Side-chain replacements in a nanobody against an AraC family regulator

The target was an AraC family transcriptional regulator from Pseudomonas sp. v388, possibly a single domain of it: MMNSITRPLSISQVAQGCSLSRSHFSRAFKKNTGYSPQDWFLHAKIERSKQLLESGMPITQVSLECGFADQSHFTRTFTRKTGQSPMAWRRAQIRD

The starting binder was a 124-residue nanobody: QVQLQESGGGLVQAGGSLRLSCAASGRTYSTAAMGWFRQAPGKEREFVATVLWGIPGTVYADFVKGRFTLSRDNAKNMVYLQMNSLKPEDTAVYYCGAATFRNENPFGDNPDYWGQGTQVTVSS

Predicted starting complex, target first:
Amino acid sequence: MMNSITRPLSISQVAQGCSLSRSHFSRAFKKNTGYSPQDWFLHAKIERSKQLLESGMPITQVSLECGFADQSHFTRTFTRKTGQSPMAWRRAQIRD
Amino acid sequence: QVQLQESGGGLVQAGGSLRLSCAASGRTYSTAAMGWFRQAPGKEREFVATVLWGIPGTVYADFVKGRFTLSRDNAKNMVYLQMNSLKPEDTAVYYCGAATFRNENPFGDNPDYWGQGTQVTVSS
């Protein structure tokens, strides 16, 4: 995780929501955090899902709790981002 | 289901400090962002600050101008707002809000869960 001392963005810029304002927000967010807002959200979903898998939560429930449309979408995305299926990830973590 | 409970409000003189706390319970693993909002009498509720899960970033409203610091204790499911150099304009009910991973805009002004609020009163 990047250990950032970057200045926080104003939430009023976040809340405005128009396409041009969103473009400026996205660039400023990425400059200050190292992530676009969308990339941050996906990163956070994957990191939380790892914790939930390690806790033993059923994979279908993990996908729901992390905001994925369904388990198939979760499995594809998790595998793409981590290199392992959610099941394989859990097995590797639980044995340790 | 996430429950949020604020504490730490009170009466303080201008220039003083307060530390607000927000305790989260229930399905806390579902939260992607937690933060603070405030509402003064007769005004719309406005964003103050939020922390984001998975990175160390904090987002502050412009009016904060470095006077408030938001911090998080993940082990205790607590979020803290240290408020310094308080002004009478900071008088409001302060609400903790939480956005889940299912929220399409976790940065927005519409989190999924709210606390009951804690009153902060800053006298001149």
């Amino acid at each position: 995780m990047m250990n950032s001392i970057t200045r926080p963005l104003s939430i009023s810029q976040v809340a405005q929501g128009c396409s041009l304002s969103r473009s400026h927000f996205s660039r400023a967010f990425k400059k200050n955090t190292g992530y676009s807002p969308q990339d941050w959200f996906l990163h956070a979903k994957i990191e939380r899902s790892k914790q939930l898998l390690e806790s033993g939560m059923p994979i279908t429930q993990v996908s729901l709790e992390c905001g994925f449309a369904d388990q198939s979408h979760f499995t594809r995305t998790f595998t793409r981002k981590t290199g392992q299926s959610p099941m394989a990830w859990r097995r590797a973590q639980i044995r340790d | 289901q996430v429950q949020l409970q604020e504490s730490g409000g009170g009466l303080v003189q201008a220039g003083g400090s307060l530390r607000l706390s927000c305790a989260a319970s229930g399905r806390t693993y579902s939260t992607a962002a937690m933060g603070w909002f405030r509402q003064a009498p007769g005004k719309e509720r406005e964003f103050v600050a939020t922390v984001l899960w998975g990175i160390p970033g904090t987002v502050y409203a412009d009016f904060v101008k470095g006077r408030f610091t938001l911090s998080r204790d993940n082990a205790k499911n607590m979020v803290y707002l240290q408020m310094n150099s308080l002004k009478p304009e900071d008088t409001a009910v302060y609400y903790c809000g939480a956005a889940t991973f299912r929220n399409e805009n976790p940065f927005g002004d519409n989190p999924d869960y709210w606390g009951q609020g804690t009153q902060v009163t800053v006298s001149s």

The site was largely helical. The binder's CDR2 and CDR3 loops gathered around target Trp40 and its neighbours Phe29, Phe41 and Ala44, while CDR1 also reached target Arg48, Met57 and Glu65. Numbering runs sequentially along each chain, without an antibody scheme. All structures and binding effects here came from prediction, not laboratory measurement. Each trial made one replacement in the reference, meaning the best binder so far.

In the first trial, glycine 54 to threonine in CDR2, predicted binding was impaired. Glycine had only grazed target His43, whereas threonine rested against target Arg48. The binder shifted, and its Trp53 lost a backbone hydrogen bond to target Trp40 and its packing on Ala44 and Arg48. A branched side chain may have fitted this turn poorly.

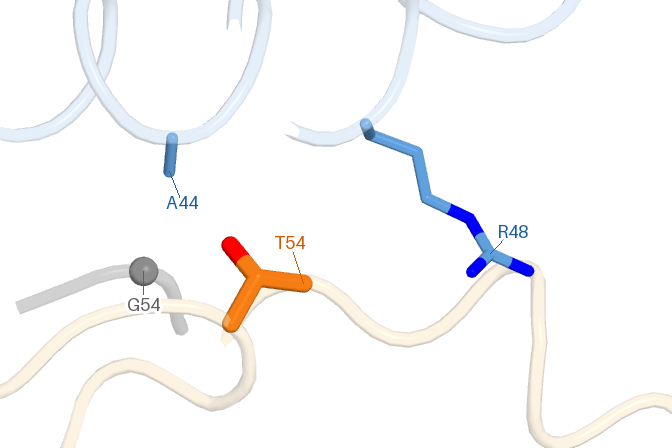
Glycine 54 to threonine near target Ala44 and Arg48, with the old binder overlaid on the new pose, the old residue gray, the new one orange and target residues blue. These views use one predicted model apiece and draw its polar contacts as dashes; only those that persist from model to model count as bonds in the text.

Changing phenylalanine 101 to tyrosine in CDR3 seemed to hurt modelled binding. Both rings lay against target Lys45, Arg48 and Cys66, but tyrosine traded Ala44 for Phe41. The pose moved, and binder Trp53 again lost its hold on target Trp40, Ala44 and Arg48. The added hydroxyl perhaps kept the ring from seating as before.

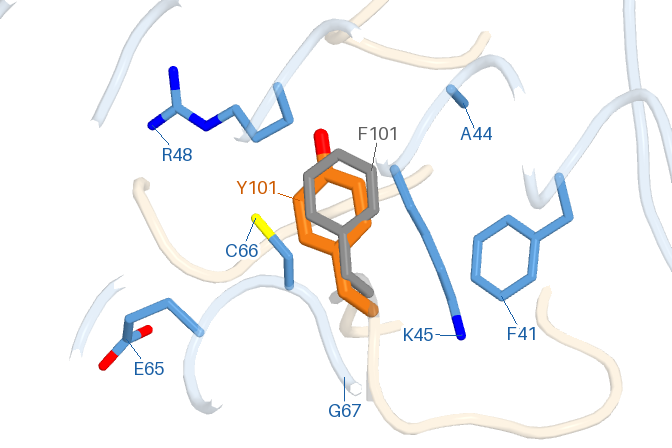
Phenylalanine 101 to tyrosine among target Phe41, Ala44, Lys45, Arg48 and Cys66.

With alanine 33 to leucine in CDR1, the binder was predicted to roughly match the reference. Alanine had made no steady contact, and leucine reached target Trp40 in a shifted pose. The extra hydrophobic contact brought no clear benefit, and the alanine stayed.

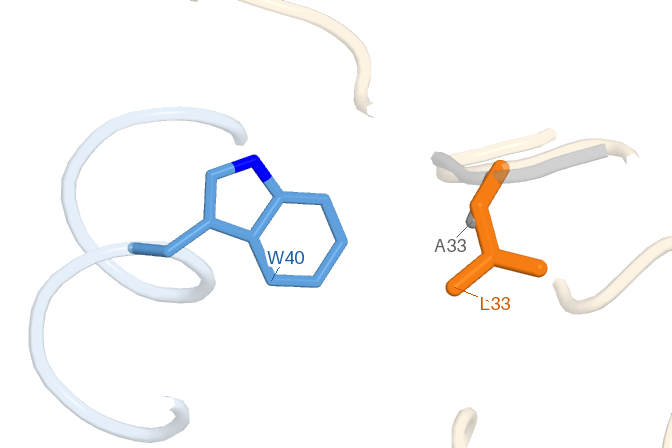
Alanine 33 to leucine beside target Trp40, with the old binder overlaid on the new pose.

For alanine 32 to glycine, also in CDR1, the computed verdict was worse binding. The alanine methyl had sat against target Trp40, while glycine merely brushed Phe41. As the binder moved, its Leu52 left target Phe29 and its Trp53 lost the bond to Trp40. That small methyl probably helped position the neighbouring loop.

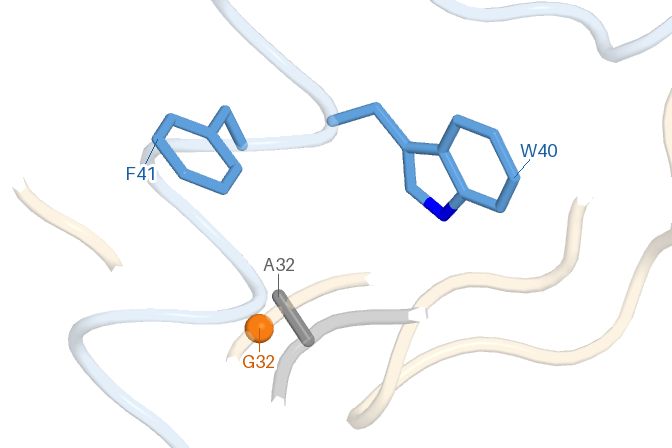
Alanine 32 to glycine near target Trp40 and Phe41.

Under phenylalanine 107 to leucine in CDR3, predicted binding improved. Phenylalanine had touched target Val14, Phe29, Pro37 and Trp40. In an adjusted pose, leucine kept Phe29 and Trp40 and met Phe25 instead of the others. A flexible aliphatic side chain may have fitted among these rings better than another rigid ring did. This binder became the reference.

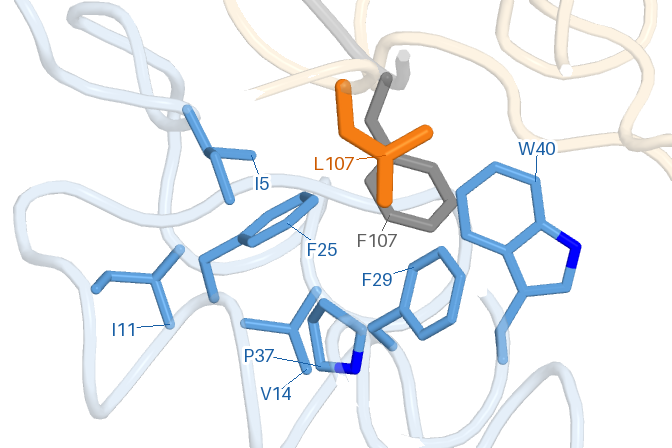
Phenylalanine 107 to leucine among target Val14, Phe25, Phe29, Pro37 and Trp40.

The change of threonine 58 to alanine in CDR2 seemed to help modelled binding. Neither residue touched the target steadily, although the pose shifted and binder Tyr-sized packing was not added, with Trp53 instead losing touch with target Glu47. The contacts did not explain the gain. Ala58 joined Leu107 in the reference.

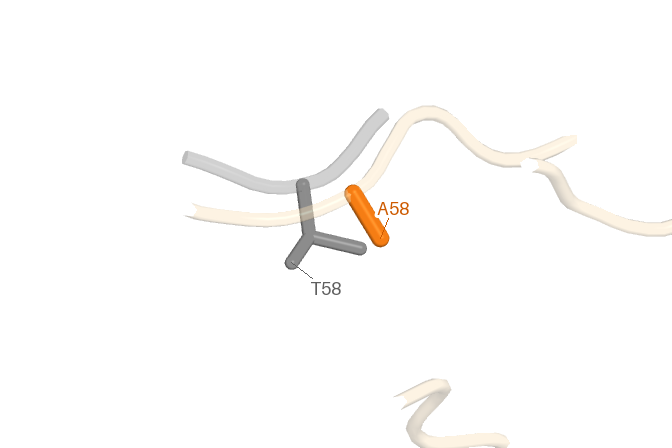
Threonine 58 to alanine, with no target residue close enough to draw.

With leucine 107 to threonine, the binder was predicted to underperform the reference. In the reference, leucine reached target Ile11, Phe25, Phe29 and Trp40, but threonine retained only Phe29 and Trp40 as the pose moved. Shorter and more polar, it probably left this hydrophobic hollow underfilled.

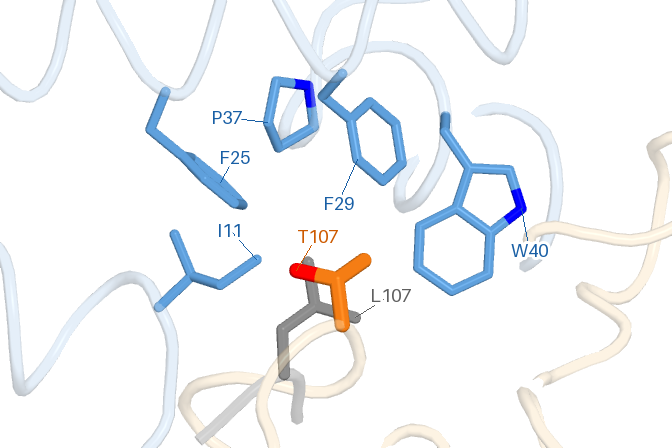
Leucine 107 to threonine among target Ile11, Phe25, Phe29, Pro37 and Trp40.

For threonine 100 to glutamate in CDR3, the computed verdict was much worse binding. Threonine had barely reached target Phe41, glutamate found no steady partner, and the binder shifted. So faint a contact hardly explained the loss, although an unpaired charge near a hydrophobic surface could have been costly.

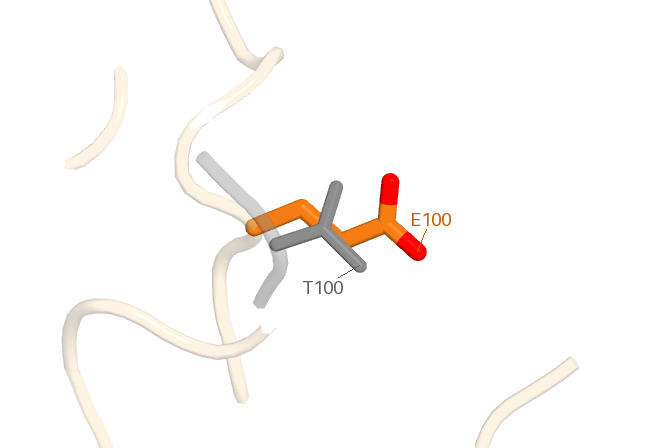
Threonine 100 to glutamate, with no target residue close enough to draw.

Predicted binding under asparagine 105 to glycine in CDR3 was severely impaired. Asparagine had no steady target contact, and glycine only skimmed Phe41. In the altered pose, however, binder Leu107 came away from target Phe29 and Trp40, and binder Gly54 lost a backbone hydrogen bond to target His43. Asparagine may have held CDR3 in a shape that flexible glycine could not maintain.

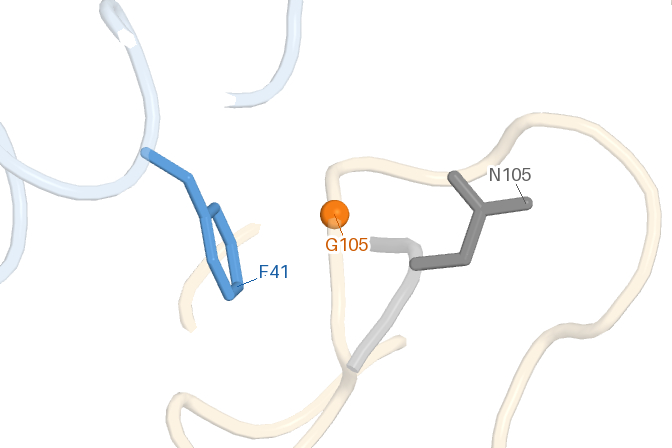
Asparagine 105 to glycine near target Phe41, with the old binder overlaid on the new pose.

Replacing tryptophan 53 with tyrosine in CDR2 appeared to help modelled binding. Tyrosine preserved the backbone hydrogen bond to target Trp40 and the packing on Ala44 and Arg48, and lay against Glu47 instead of Gln51 as the pose shifted. A smaller ring with a polar tip plausibly suited this partly charged helix face. Tyr53 entered the reference alongside Ala58 and Leu107.

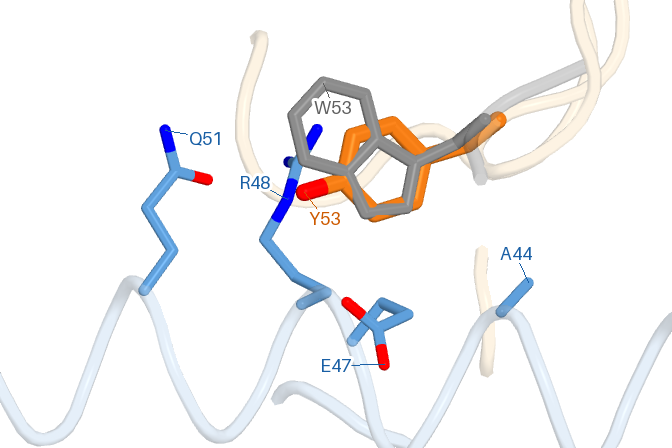
Tryptophan 53 to tyrosine beside target Ala44, Glu47, Arg48 and Gln51.

With tyrosine 53 to glutamine, the binder was expected to bind less well than the reference. Glutamine kept target Trp40 and Ala44 and hydrogen-bonded to Arg48, but gave up the ring's packing on Glu47 and Arg48. The bond from binder Gly54 to target His43 also disappeared. A new hydrogen bond apparently could not replace a flat surface covering those long side chains.

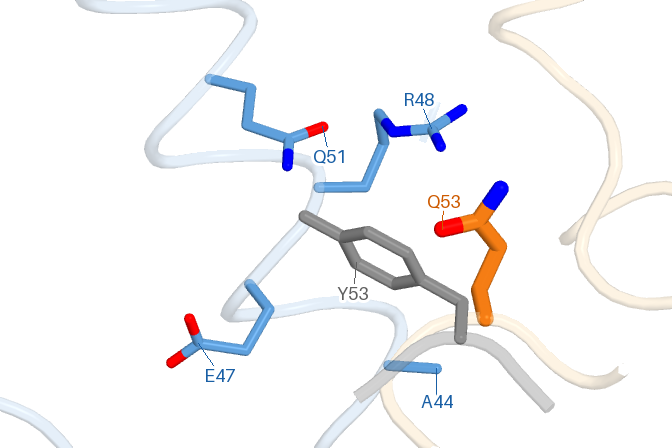
Tyrosine 53 to glutamine beside target Ala44, Glu47, Arg48 and Gln51.

For leucine 107 to phenylalanine, which restored the starting residue, the computed verdict was worse binding. Leucine had by then been touching target Ile11, Phe29, Pro37 and Trp40, whereas phenylalanine met only Phe29 and Trp40. Together with the threonine result, this suggested that the hollow rewarded shape and hydrophobicity more than bulk.

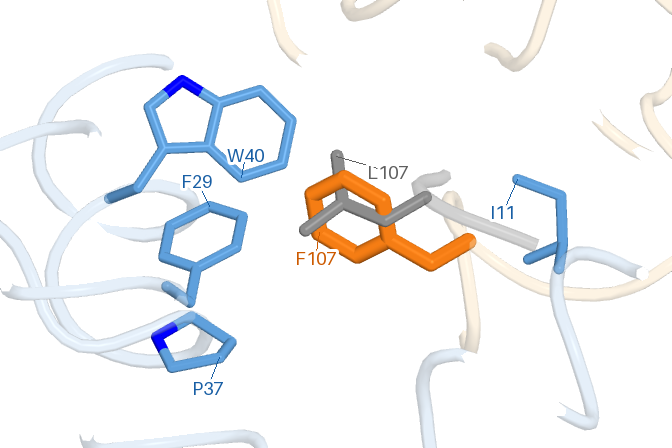
Leucine 107 to phenylalanine among target Ile11, Phe29, Pro37 and Trp40.

Under alanine 33 to leucine, now tried in the updated reference, predicted binding was impaired. Alanine had lightly touched target Trp40, but leucine made no steady contact. The pose shifted, and binder Gly54 lost its bond to target His43. The earlier neutral result had not carried over, so the effect seemed to depend on the surrounding residues.

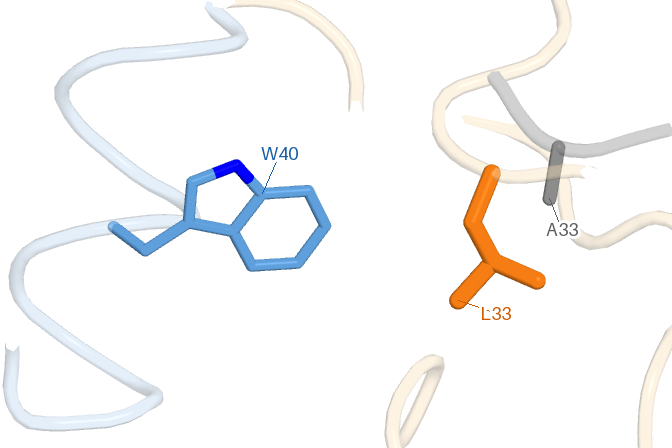
Alanine 33 to leucine near target Trp40.

The change of threonine 28 to phenylalanine in CDR1 seemed to hurt modelled binding. Threonine had grazed target Arg48, and the ring found no steady partner. Binder Ser30 gained a hydrogen bond to Arg48, but binder Arg27 lost its salt bridge to target Glu65, and binder Tyr29 left target Leu52. The bulky ring probably rearranged the loop at its neighbours' expense.

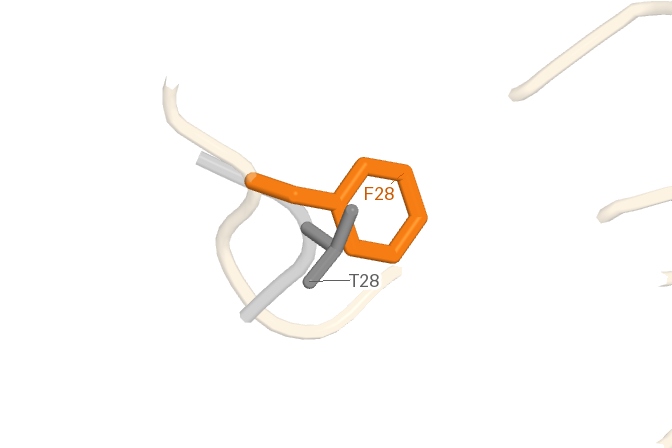
Threonine 28 to phenylalanine, with the old binder overlaid on the new pose and no target residue close enough to draw.

With phenylalanine 101 to leucine, the binder was predicted to fall far below the reference. Leucine touched the same target residues, Ala44, Lys45, Arg48 and Cys66, although the pose moved and binder Leu107 left target Pro37. These contacts alone did not account for so large a drop. A flat ring may have fitted more closely between the lysine and arginine chains.

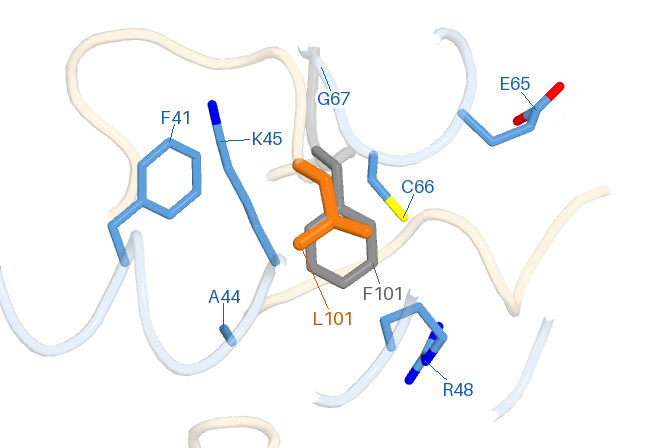
Phenylalanine 101 to leucine among target Ala44, Lys45, Arg48 and Cys66.

For phenylalanine 101 to arginine, the computed verdict was much worse binding. The model could not place the binder reliably, so no new contacts could be read. A positive charge where the ring had lain against target Lys45 and Arg48 would plausibly have been repelled.

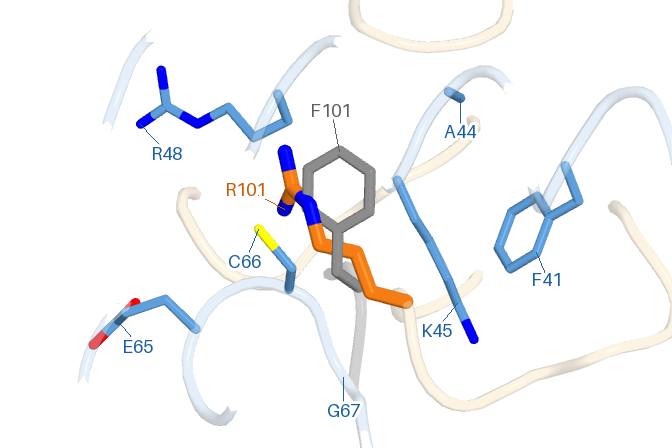
Phenylalanine 101 to arginine, shown with target Ala44, Lys45, Arg48 and Cys66.

Predicted binding under isoleucine 55 to asparagine in CDR2 was severely impaired. Isoleucine had nestled against target Thr33, Tyr35 and Trp40, while asparagine held none of them steadily. Binder Ala32 also left target Trp40, and binder Leu107 left target Ile11. A polar amide was probably a poor partner for this largely nonpolar patch.

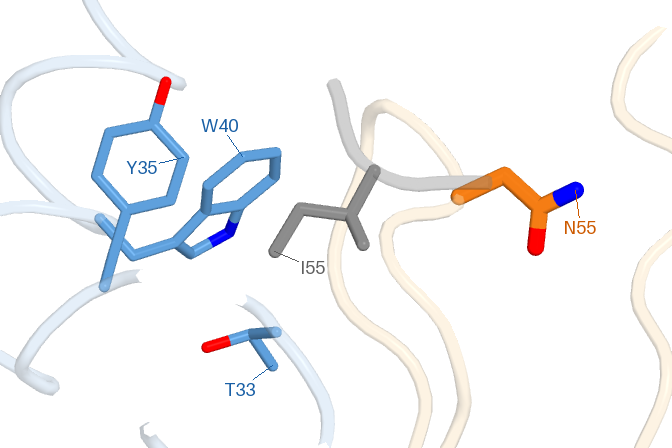
Isoleucine 55 to asparagine near target Thr33, Tyr35 and Trp40.

The best binder overall carried tryptophan 53 to tyrosine, threonine 58 to alanine and phenylalanine 107 to leucine. It was predicted to bind far better than the starting design, with a confidently modelled interface.

Its sequence was: QVQLQESGGGLVQAGGSLRLSCAASGRTYSTAAMGWFRQAPGKEREFVATVLYGIPGAVYADFVKGRFTLSRDNAKNMVYLQMNSLKPEDTAVYYCGAATFRNENPLGDNPDYWGQGTQVTVSS

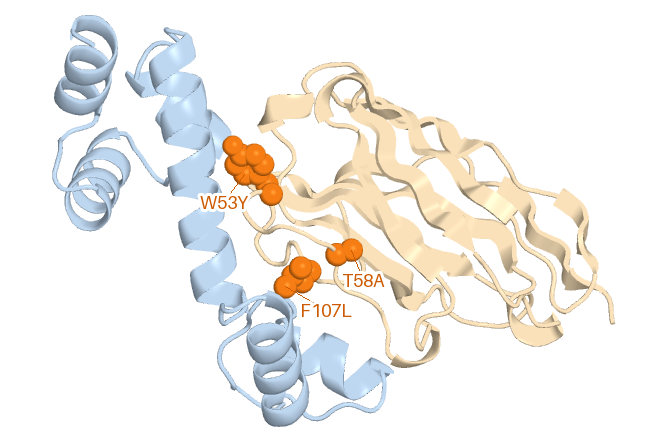
The whole final complex, with the target pale blue, the binder pale orange and the side chains that differ from the start as orange spheres.

The predictions favored a close hydrophobic fit around target Trp40, supplied by binder Ala32, Leu52, Ile55, Pro106 and Leu107. At binder position 107 they preferred a medium aliphatic side chain, reaching target Ile11, Phe29 and Pro37, and at 55 a nonpolar one against target Thr33 and Tyr35. Around target Ala44 and Arg48 they favored rings, specifically tyrosine at binder position 53 and phenylalanine at 101. Binder Gly54 supplied a backbone bond to target His43, while Arg27 and Tyr29 held the edge near target Glu65, though these last two were never varied.

The predictions argued against added bulk at binder positions 28, 33 and 54, glycine at 32 or 105, polar replacements at 55 or 107, glutamate at 100, and a positive charge at 101. They also favored Ala58 and Asn105 although neither touched the target steadily, so residues behind the interface deserved as much care as those within it.